Editing a nanobody against a Eubacteriales cupin protein

The nanobody covered a patch of beta strands and neighbouring loops on its target, a cupin type-2 domain-containing protein from Eubacteriales. The patch offered exposed backbone, several threonines and acidic side chains, and some hydrophobic surface.

Target sequence, possibly one domain of the full protein: MEKINVNDITEIMKRKALFTEGTMDSGILFYEPGETMTPHKHSNLDEIFYVISGKGIITIDGKDISIKEKDVMLSPHDESHGFTNDGDEKLVILQIKNTFVK

Starting nanobody (VHH, 126 residues): QVQLQESGGGLVQAGGSLRLSCAASERTLNTAWLGWFRQGPGKEREFAAAIRWLTGAAYYADSVKGRFTISRDNDKNTVYLQMNSLKPDDTAVYYCAATGPLGFINAYAAESYAYWGQGTQVTVSS

Folding the sequences together gives this model.
């Protein structure tokens, strides 16, 4: 068993890798106010996102959709997604990926 | 290819106001930040303000906060910078810029901006 508290992450970084097991990978994404990851998509994995704290925007196919603390999102393969922090506090997101062979 | 055209620069007395405009030639701004940067005499180019095109969220450098307002008109593909309570230290060439379509973007960082106008001079006399 492996455990981490997200509040114990003190590194200044955009993504902290957490756990990798088989086809499953996880990490924490950090966005300061005014930061954007432009939309992209994957053909070979699905993602779940959970907003740990803060608020901002997920961009799906060119449309901005508001996200906030405790939102849970499914980003399936082949769907374009990106993130923007358009607020005034740090946006912290749990990312879980599952890679598959088509 | 985004082309940016600034207008509205000029000479103004301290305490005065000026409004800059930036017209964009393309309509593919949906994921972009639009920003104003400035370069004063003998100084490095510095961030002044940025706006998220789709949401209208705006950020400002501390040195202009409360005096400058960035806004946009989606129908005209135009960004504005309203500059009030101008000071001699605001004298600079003001550049309009737009972020690129790919990768990680920091709206405060000039390095994230791929498209730049030619600049417009703002001179504030005492």
């Amino acid at each position: 068993m492996e455990k981490i508290n997200v509040n114990d992450i003190t590194e200044i970084m955009k993504r902290k890798a957490l756990f990798t097991e088989g086809t499953m990978d996880s990490g924490i994404l950090f966005y300061e106010p005014g930061e954007t990851m432009t939309p992209h998509k994957h053909s070979n994995l699905d993602e779940i996102f959970y907003v740990i704290s803060g608020k901002g925007i997920i961009t799906i196919d060119g449309k901005d959709i508001s996200i906030k603390e405790k939102d849970v999102m499914l980003s399936p393969h082949d769907e374009s997604h990106g993130f923007t922090n358009d607020g005034d506090e740090k946006l912290v997101i749990l990312q879980i990926k599952n890679t598959f062979v088509k | 290819q985004v082309q940016l055209q600034e207008s509205g620069g000029g000479l103004v007395q301290a305490g005065g106001s000026l409004r800059l405009s930036c017209a964009a030639s393309e309509r593919t701004l949906n994921t972009a930040w639009l920003g104003w940067f400035r370069q004063g005499p003998g100084k490095e180019r510095e961030f002044a303000a940025a706006i998220r095109w789709l949401t209208g969220a705006a950020y400002y450098a501390d040195s202009v906060k409360g005096r400058f307002t960035i806004s946009r008109d989606n129908d005209k593909n135009t960004v504005y910078l309203q500059m009030n309570s101008l000071k001699p230290d605001d004298t600079a060439v003001y550049y309009c810029a737009a972020t690129g379509p790919l990768g990680f973007i920091n709206a405060y960082a000039a390095e994230s901006y791929a498209y730049w106008g030619q600049g417009t001079q703002v001179t504030v006399s005492s």

The structures were computed rather than measured, and so was every verdict on whether an edit strengthened binding, weakened it or left it alone. Residues are numbered sequentially along each chain, with no antibody numbering scheme. Each trial was made from the best design so far and compared with it, beginning with the starting nanobody.

1. W33Y, in CDR1, made the predicted affinity much lower. The binder's Trp33 had rested against the target's Gly34, Thr84 and Asp86 and formed a hydrogen bond with its Thr36. The tyrosine variant could not be placed reliably on the target, so its contacts were unknown. Tyrosine has a smaller ring system and holds its donor in a different place, so it probably could not supply both the packing and the bond. Trp33 stayed.

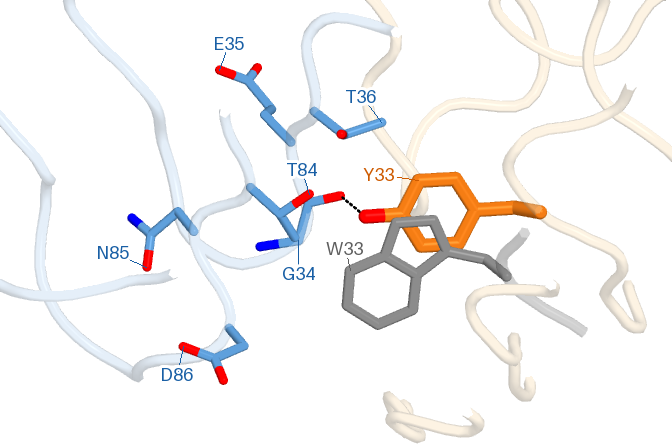
W33Y near the target's Gly34, Thr36, Thr84 and Asp86, with the old side chain in gray, the new one in orange and target residues in blue. In every panel, a dashed line is a polar contact in that particular model; some don't hold up in repeat predictions, and the text doesn't count them.

2. Y59W/G100S had a strongly negative predicted effect. In CDR2, the binder's Tyr59 had lain against the target's Pro33, Gly34, Asp86 and Gly87, with hydrogen bonds to the backbone of Asn85, Asp86 and Gly87. Gly100, in CDR3, had only grazed the target's Thr38. No dependable model of the complex emerged. Tryptophan lacks tyrosine's hydroxyl, and serine might have restricted a loop shape that glycine allowed, but the two effects could not be separated. Neither edit was kept.

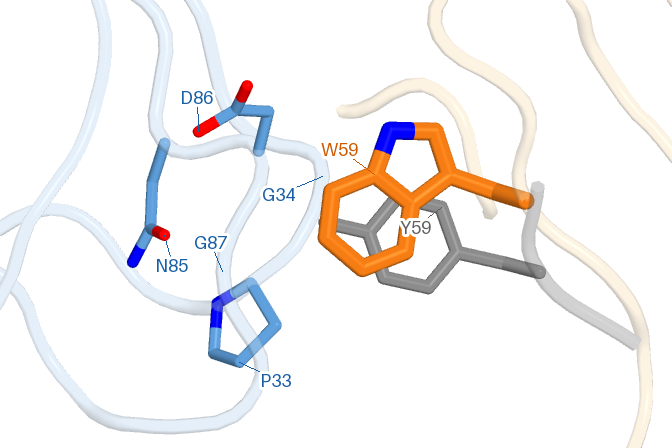
Y59W beside the target's Pro33, Gly34, Asn85, Asp86 and Gly87.

3. With L102S/Y108R, both in CDR3, predicted affinity increased. The binder's Ser102 only brushed the target's Thr38, as the leucine had. Tyr108 had scarcely reached the target's Pro33, whereas Arg108 formed a hydrogen bond with its backbone. A long, flexible donor suits an exposed carbonyl, so this bond was a plausible source of the gain, although neither edit was tested alone. Both were carried forward in the new best design so far.

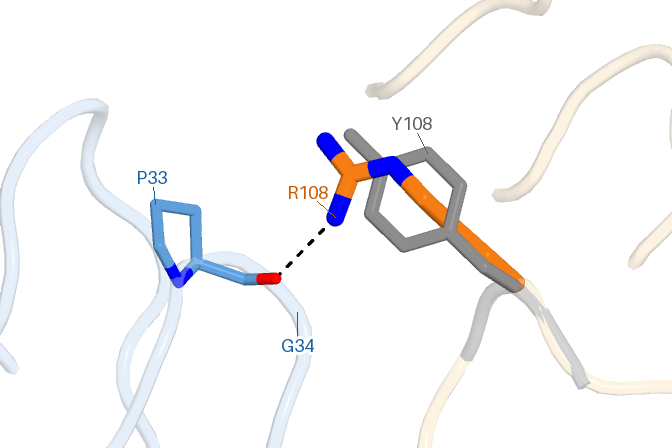
Y108R next to the target's Pro33 and Gly34.

4. The Y59N variant was expected to be a much weaker binder. In the best design so far, the binder's Tyr59 retained its earlier contacts and also formed a hydrogen bond with the backbone of the target's Gly34. With asparagine, the binding pose was uncertain. An amide can donate and accept hydrogen bonds, but this short one probably could neither reach the same backbone groups nor replace the ring's packing. The edit was dropped.

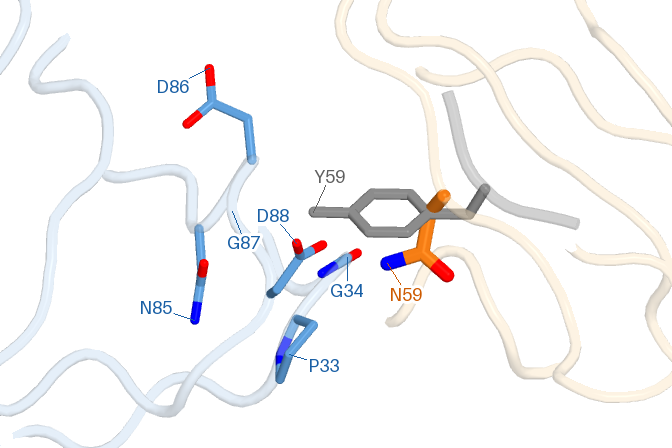
Y59N with the target's Pro33, Gly34 and Asn85 to Asp88.

5. For Y59H, predicted affinity decreased sharply, and the model settled on no reliable pose. Histidine preserved a flat, polar ring at this CDR2 position, but a smaller one, with nitrogens that do not extend as far as tyrosine's hydroxyl. Aromatic character alone was evidently not enough to bridge the target's Pro33 and its Asp86 loop, and Tyr59 remained.

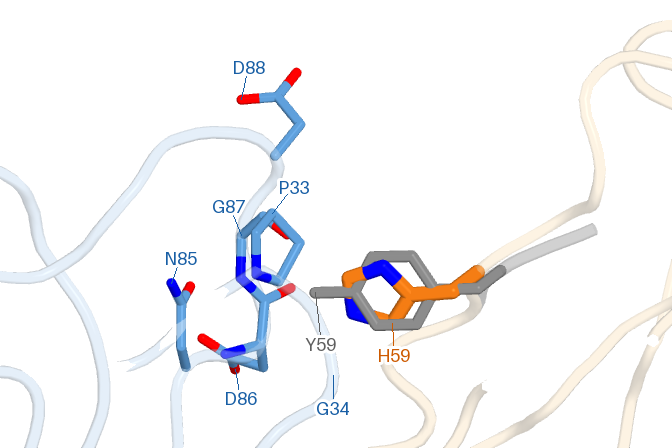
Y59H alongside the target's Pro33, Gly34, Asp86 and Gly87.

6. Y59K/P101T was far inferior by the computed score. The binder's Pro101, in CDR3, had only marginal contact with the target's Thr38 by this stage, and the variant gave no trustworthy complex to inspect. Lysine might seem a good partner for the target's Asp86, but Tyr59 had bonded to that residue's backbone and offered a flat face that lysine lacks. Losing it was the likelier cause, though the threonine could have contributed. Both edits were discarded.

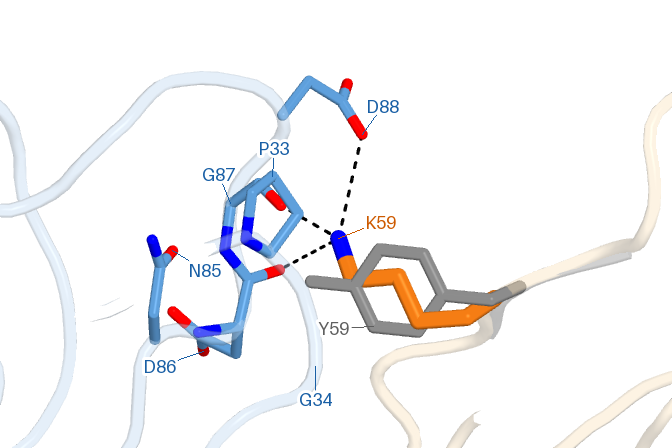
Y59K near the target's Pro33, Gly34, Asp86 and Gly87.

7. Predicted affinity was far lower with L54Q/Y59R, both in CDR2. The binder's Leu54 had leaned on the target's Asp64, and where the new side chains would sit could not be established. Arginine has a planar tip rich in donors, but it is more flexible than tyrosine and differently shaped. The result matched the other replacements of Tyr59, so it said little about glutamine at position 54. Neither edit went forward.

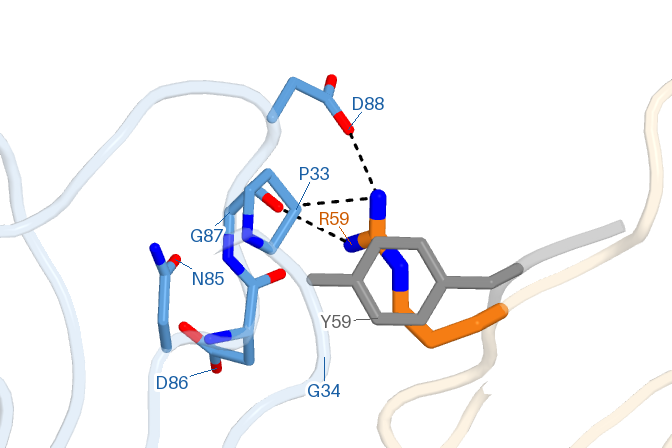
Y59R with the target's Pro33, Gly34, Asn85, Asp86 and Gly87.

8. P101Q left the predicted affinity essentially unchanged. Like the proline, the binder's Gln101 made only glancing contact with the target's Thr38, which suggested that this CDR3 side chain contributed little. Elsewhere, the binder's Arg52 lost its hydrogen bond to the target's Thr84 at no evident cost. With nothing gained, Pro101 was retained.

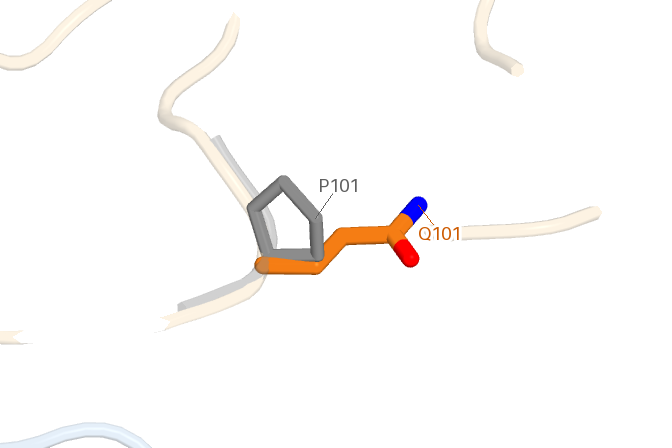
P101Q, with no target residue close enough to be drawn.

9. The predicted effect of F104L, in CDR3, was strongly negative. The binder's Phe104 had nestled among the target's Lys14, Tyr31, Glu35 and Met37, where a ring can meet aromatic, sulfur-containing and aliphatic surfaces together. Leucine still reached Lys14, Tyr31 and Met37 but lost Glu35, and the binder's Thr55 came away from the target's Asp64. The drop was large for such a modest change in contacts, which suggested that the ring's breadth and flatness mattered beyond hydrophobicity alone. Phe104 stayed.

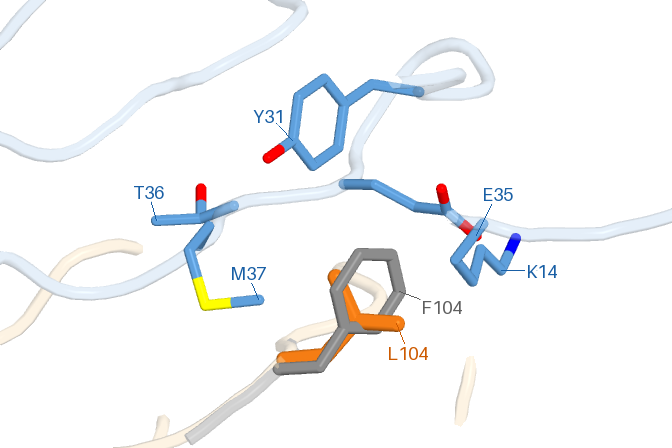
F104L among the target's Lys14, Tyr31, Glu35 and Met37.

10. Y59T caused a large decrease in predicted affinity, and the nanobody's placement on the target became unreliable. Threonine kept a hydroxyl at this CDR2 position but held it close to the binder's own backbone. Taken with the histidine result, this suggested that the target's Asp86 loop called for a hydroxyl held out on a long, rigid ring. The edit was set aside.

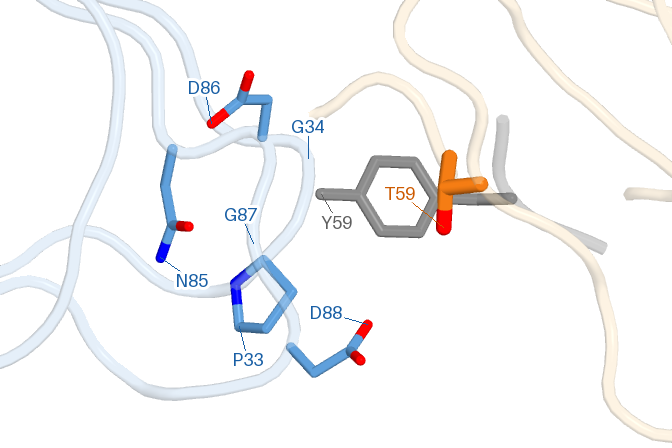
Y59T beside the target's Pro33, Gly34 and Asn85 to Asp88.

11. With R52F, in CDR2, the nanobody was expected to be a stronger binder. Its Arg52 had formed a salt bridge with the target's Asp64, and had both packed against and hydrogen-bonded to Thr84. Phenylalanine kept only the packing, but the surroundings shifted. The binder's Asn30 gained a hydrogen bond to Asp64, its Thr31 met the target's Thr59, and its Leu54 met the target's Ile57. In exchange, the binder's Trp33 left Asp86, its Thr55 left Asp64, and its Tyr59 lost the bond to Gly34's backbone. A nonpolar ring may have suited this threonine- and isoleucine-lined surface better than a charge that is costly to strip of water. The variant became the best design so far.

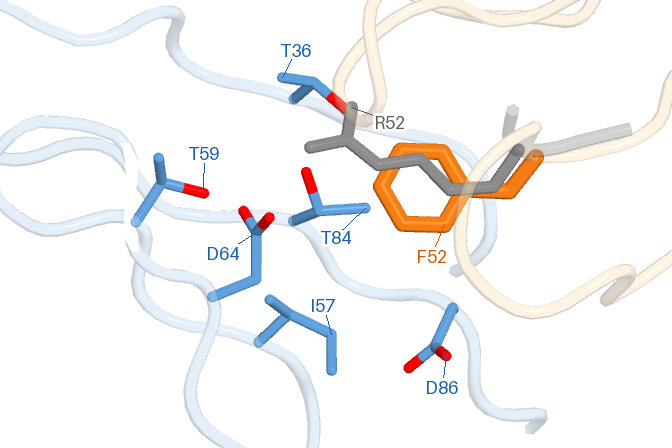
R52F facing the target's Thr36, Ile57, Thr59, Asp64 and Thr84.

12. G103A, in CDR3, gave a lower predicted affinity. The binder's Ala103 preserved the glycine's backbone hydrogen bonds to the target's Thr38, and the backbone of Ser102 even gained a bond to that residue. However, the neighbouring Phe104 lost contact with the target's Met37, while the binder's Asn30 and Thr31 lost the target's Asp64 and Thr59, respectively. The added methyl may have nudged the loop enough to unsettle the phenylalanine. Gly103 was kept.

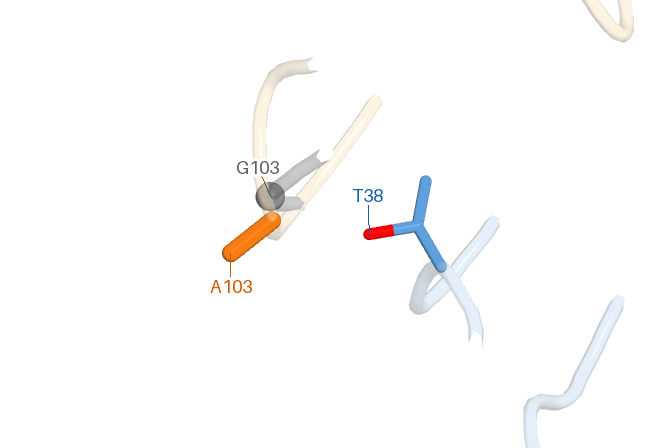
G103A next to the target's Thr38.

13. By the computed score, T55Y in CDR2 was greatly inferior. The binder's Thr55 had touched the target's Ile57 while forming a hydrogen bond with Asp86. Tyrosine retained the Ile57 contact but not the bond, presumably because its hydroxyl sat too far out. The binder's Leu54 also lost Ile57, and its Asn30 no longer bonded to the target's Asp64, as though the larger ring had displaced its surroundings. The edit was not kept.

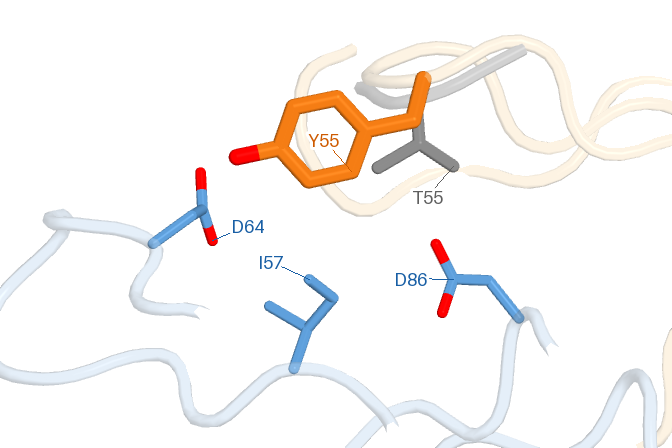
T55Y near the target's Ile57, Asp64 and Asp86.

14. Predicted affinity decreased steeply with F104T. Where the binder's phenylalanine had filled the space between the target's Lys14, Tyr31, Glu35 and Met37, threonine only skimmed Thr36 and Met37. A short, polar side chain apparently left that space unfilled, which agreed with the leucine result in pointing to a need for a broad ring. Phe104 remained.

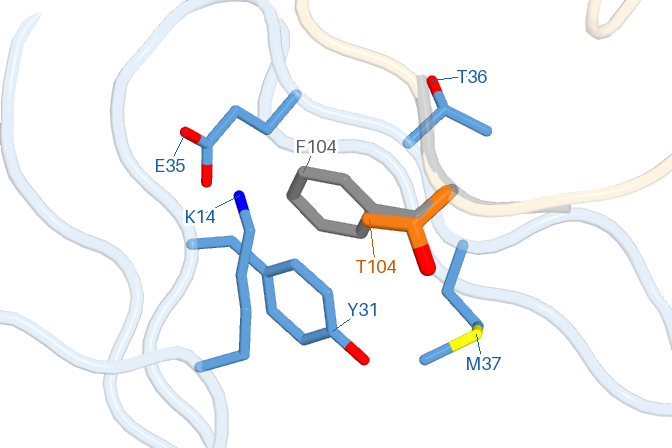
F104T with the target's Lys14, Tyr31, Glu35, Thr36 and Met37.

15. T55L was expected to bind much more weakly. Leucine still lay against the target's Ile57 but had no side-chain donor for Asp86. The binder's Leu54 again lost Ile57, and a new contact between its Thr31 and the target's Pro39 did not compensate. Both replacements of Thr55 had removed the Asp86 bond and added bulk, so either factor could have been responsible. Threonine was retained.

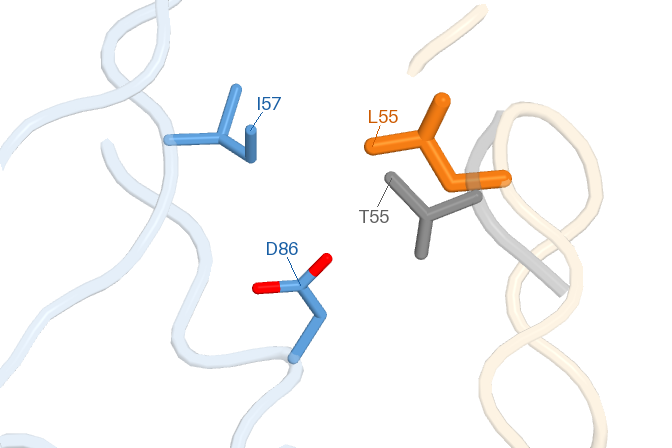
T55L beside the target's Ile57 and Asp86.

16. The predicted effect of T31N, in CDR1, was roughly neutral. The binder's Thr31 had rested on the target's Thr59, whereas asparagine made only faint contact with Thr36 and Pro39. The binder's Asn30 also lost its hydrogen bond to the target's Asp64. These CDR1 contacts therefore seemed dispensable, and were unlikely to explain the gain from R52F or the losses from G103A and T55Y. The edit was not carried forward.

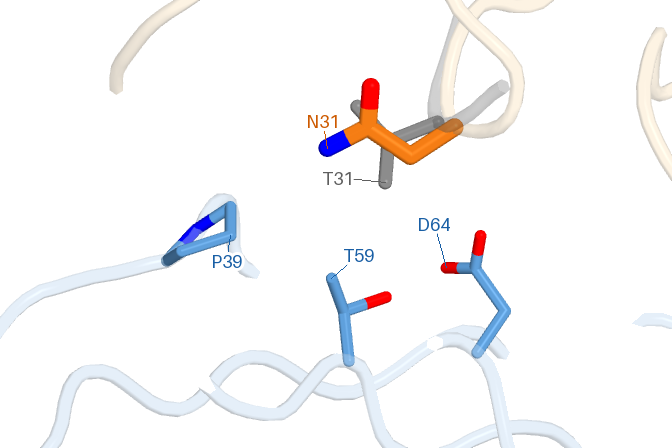
T31N near the target's Pro39, Thr59 and Asp64.

The best design overall came from trial 11 and carried R52F/L102S/Y108R. Its predicted affinity was much higher than that of the starting nanobody, and its interface was modelled with confidence.

Final sequence: QVQLQESGGGLVQAGGSLRLSCAASERTLNTAWLGWFRQGPGKEREFAAAIFWLTGAAYYADSVKGRFTISRDNDKNTVYLQMNSLKPDDTAVYYCAATGPSGFINARAAESYAYWGQGTQVTVSS

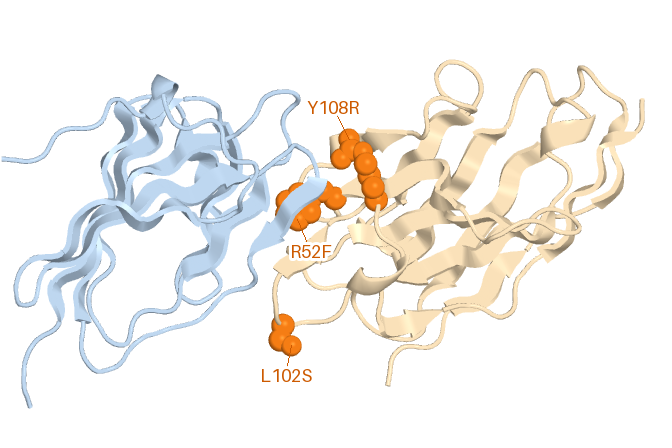
The whole final complex, with the target in pale blue, the binder in pale orange and the side chains that differ from the start as orange spheres.

The predictions favored a binder that followed the target's Gly34 to Thr38 stretch with its CDR3 backbone. The binder's Gly103, Ile105 and Ala107 formed backbone hydrogen bonds with the target's Thr38, Thr36 and Gly34, respectively, and glycine was preferred to alanine at position 103. Around that pairing, the models favored specific aromatics on the binder: Trp33 over the target's Gly34, Thr36 and Thr84, Tyr59 between the target's Pro33 and Asp86 loop, and Phe104 among the target's Lys14, Tyr31, Glu35 and Met37.

They also favored a small hydroxyl-bearing side chain at binder position 55 for the target's Asp86, and phenylalanine over arginine at position 52, even at the price of a salt bridge. Arg108, reaching the backbone of the target's Pro33, was favored only as a pair with Ser102. Binder positions 31 and 101 each tolerated the amide tested alone there. The changes to avoid, by these predictions, were added bulk at positions 55 and 103 and any replacement of Trp33, Tyr59 or Phe104, where even similar side chains were expected to weaken binding greatly.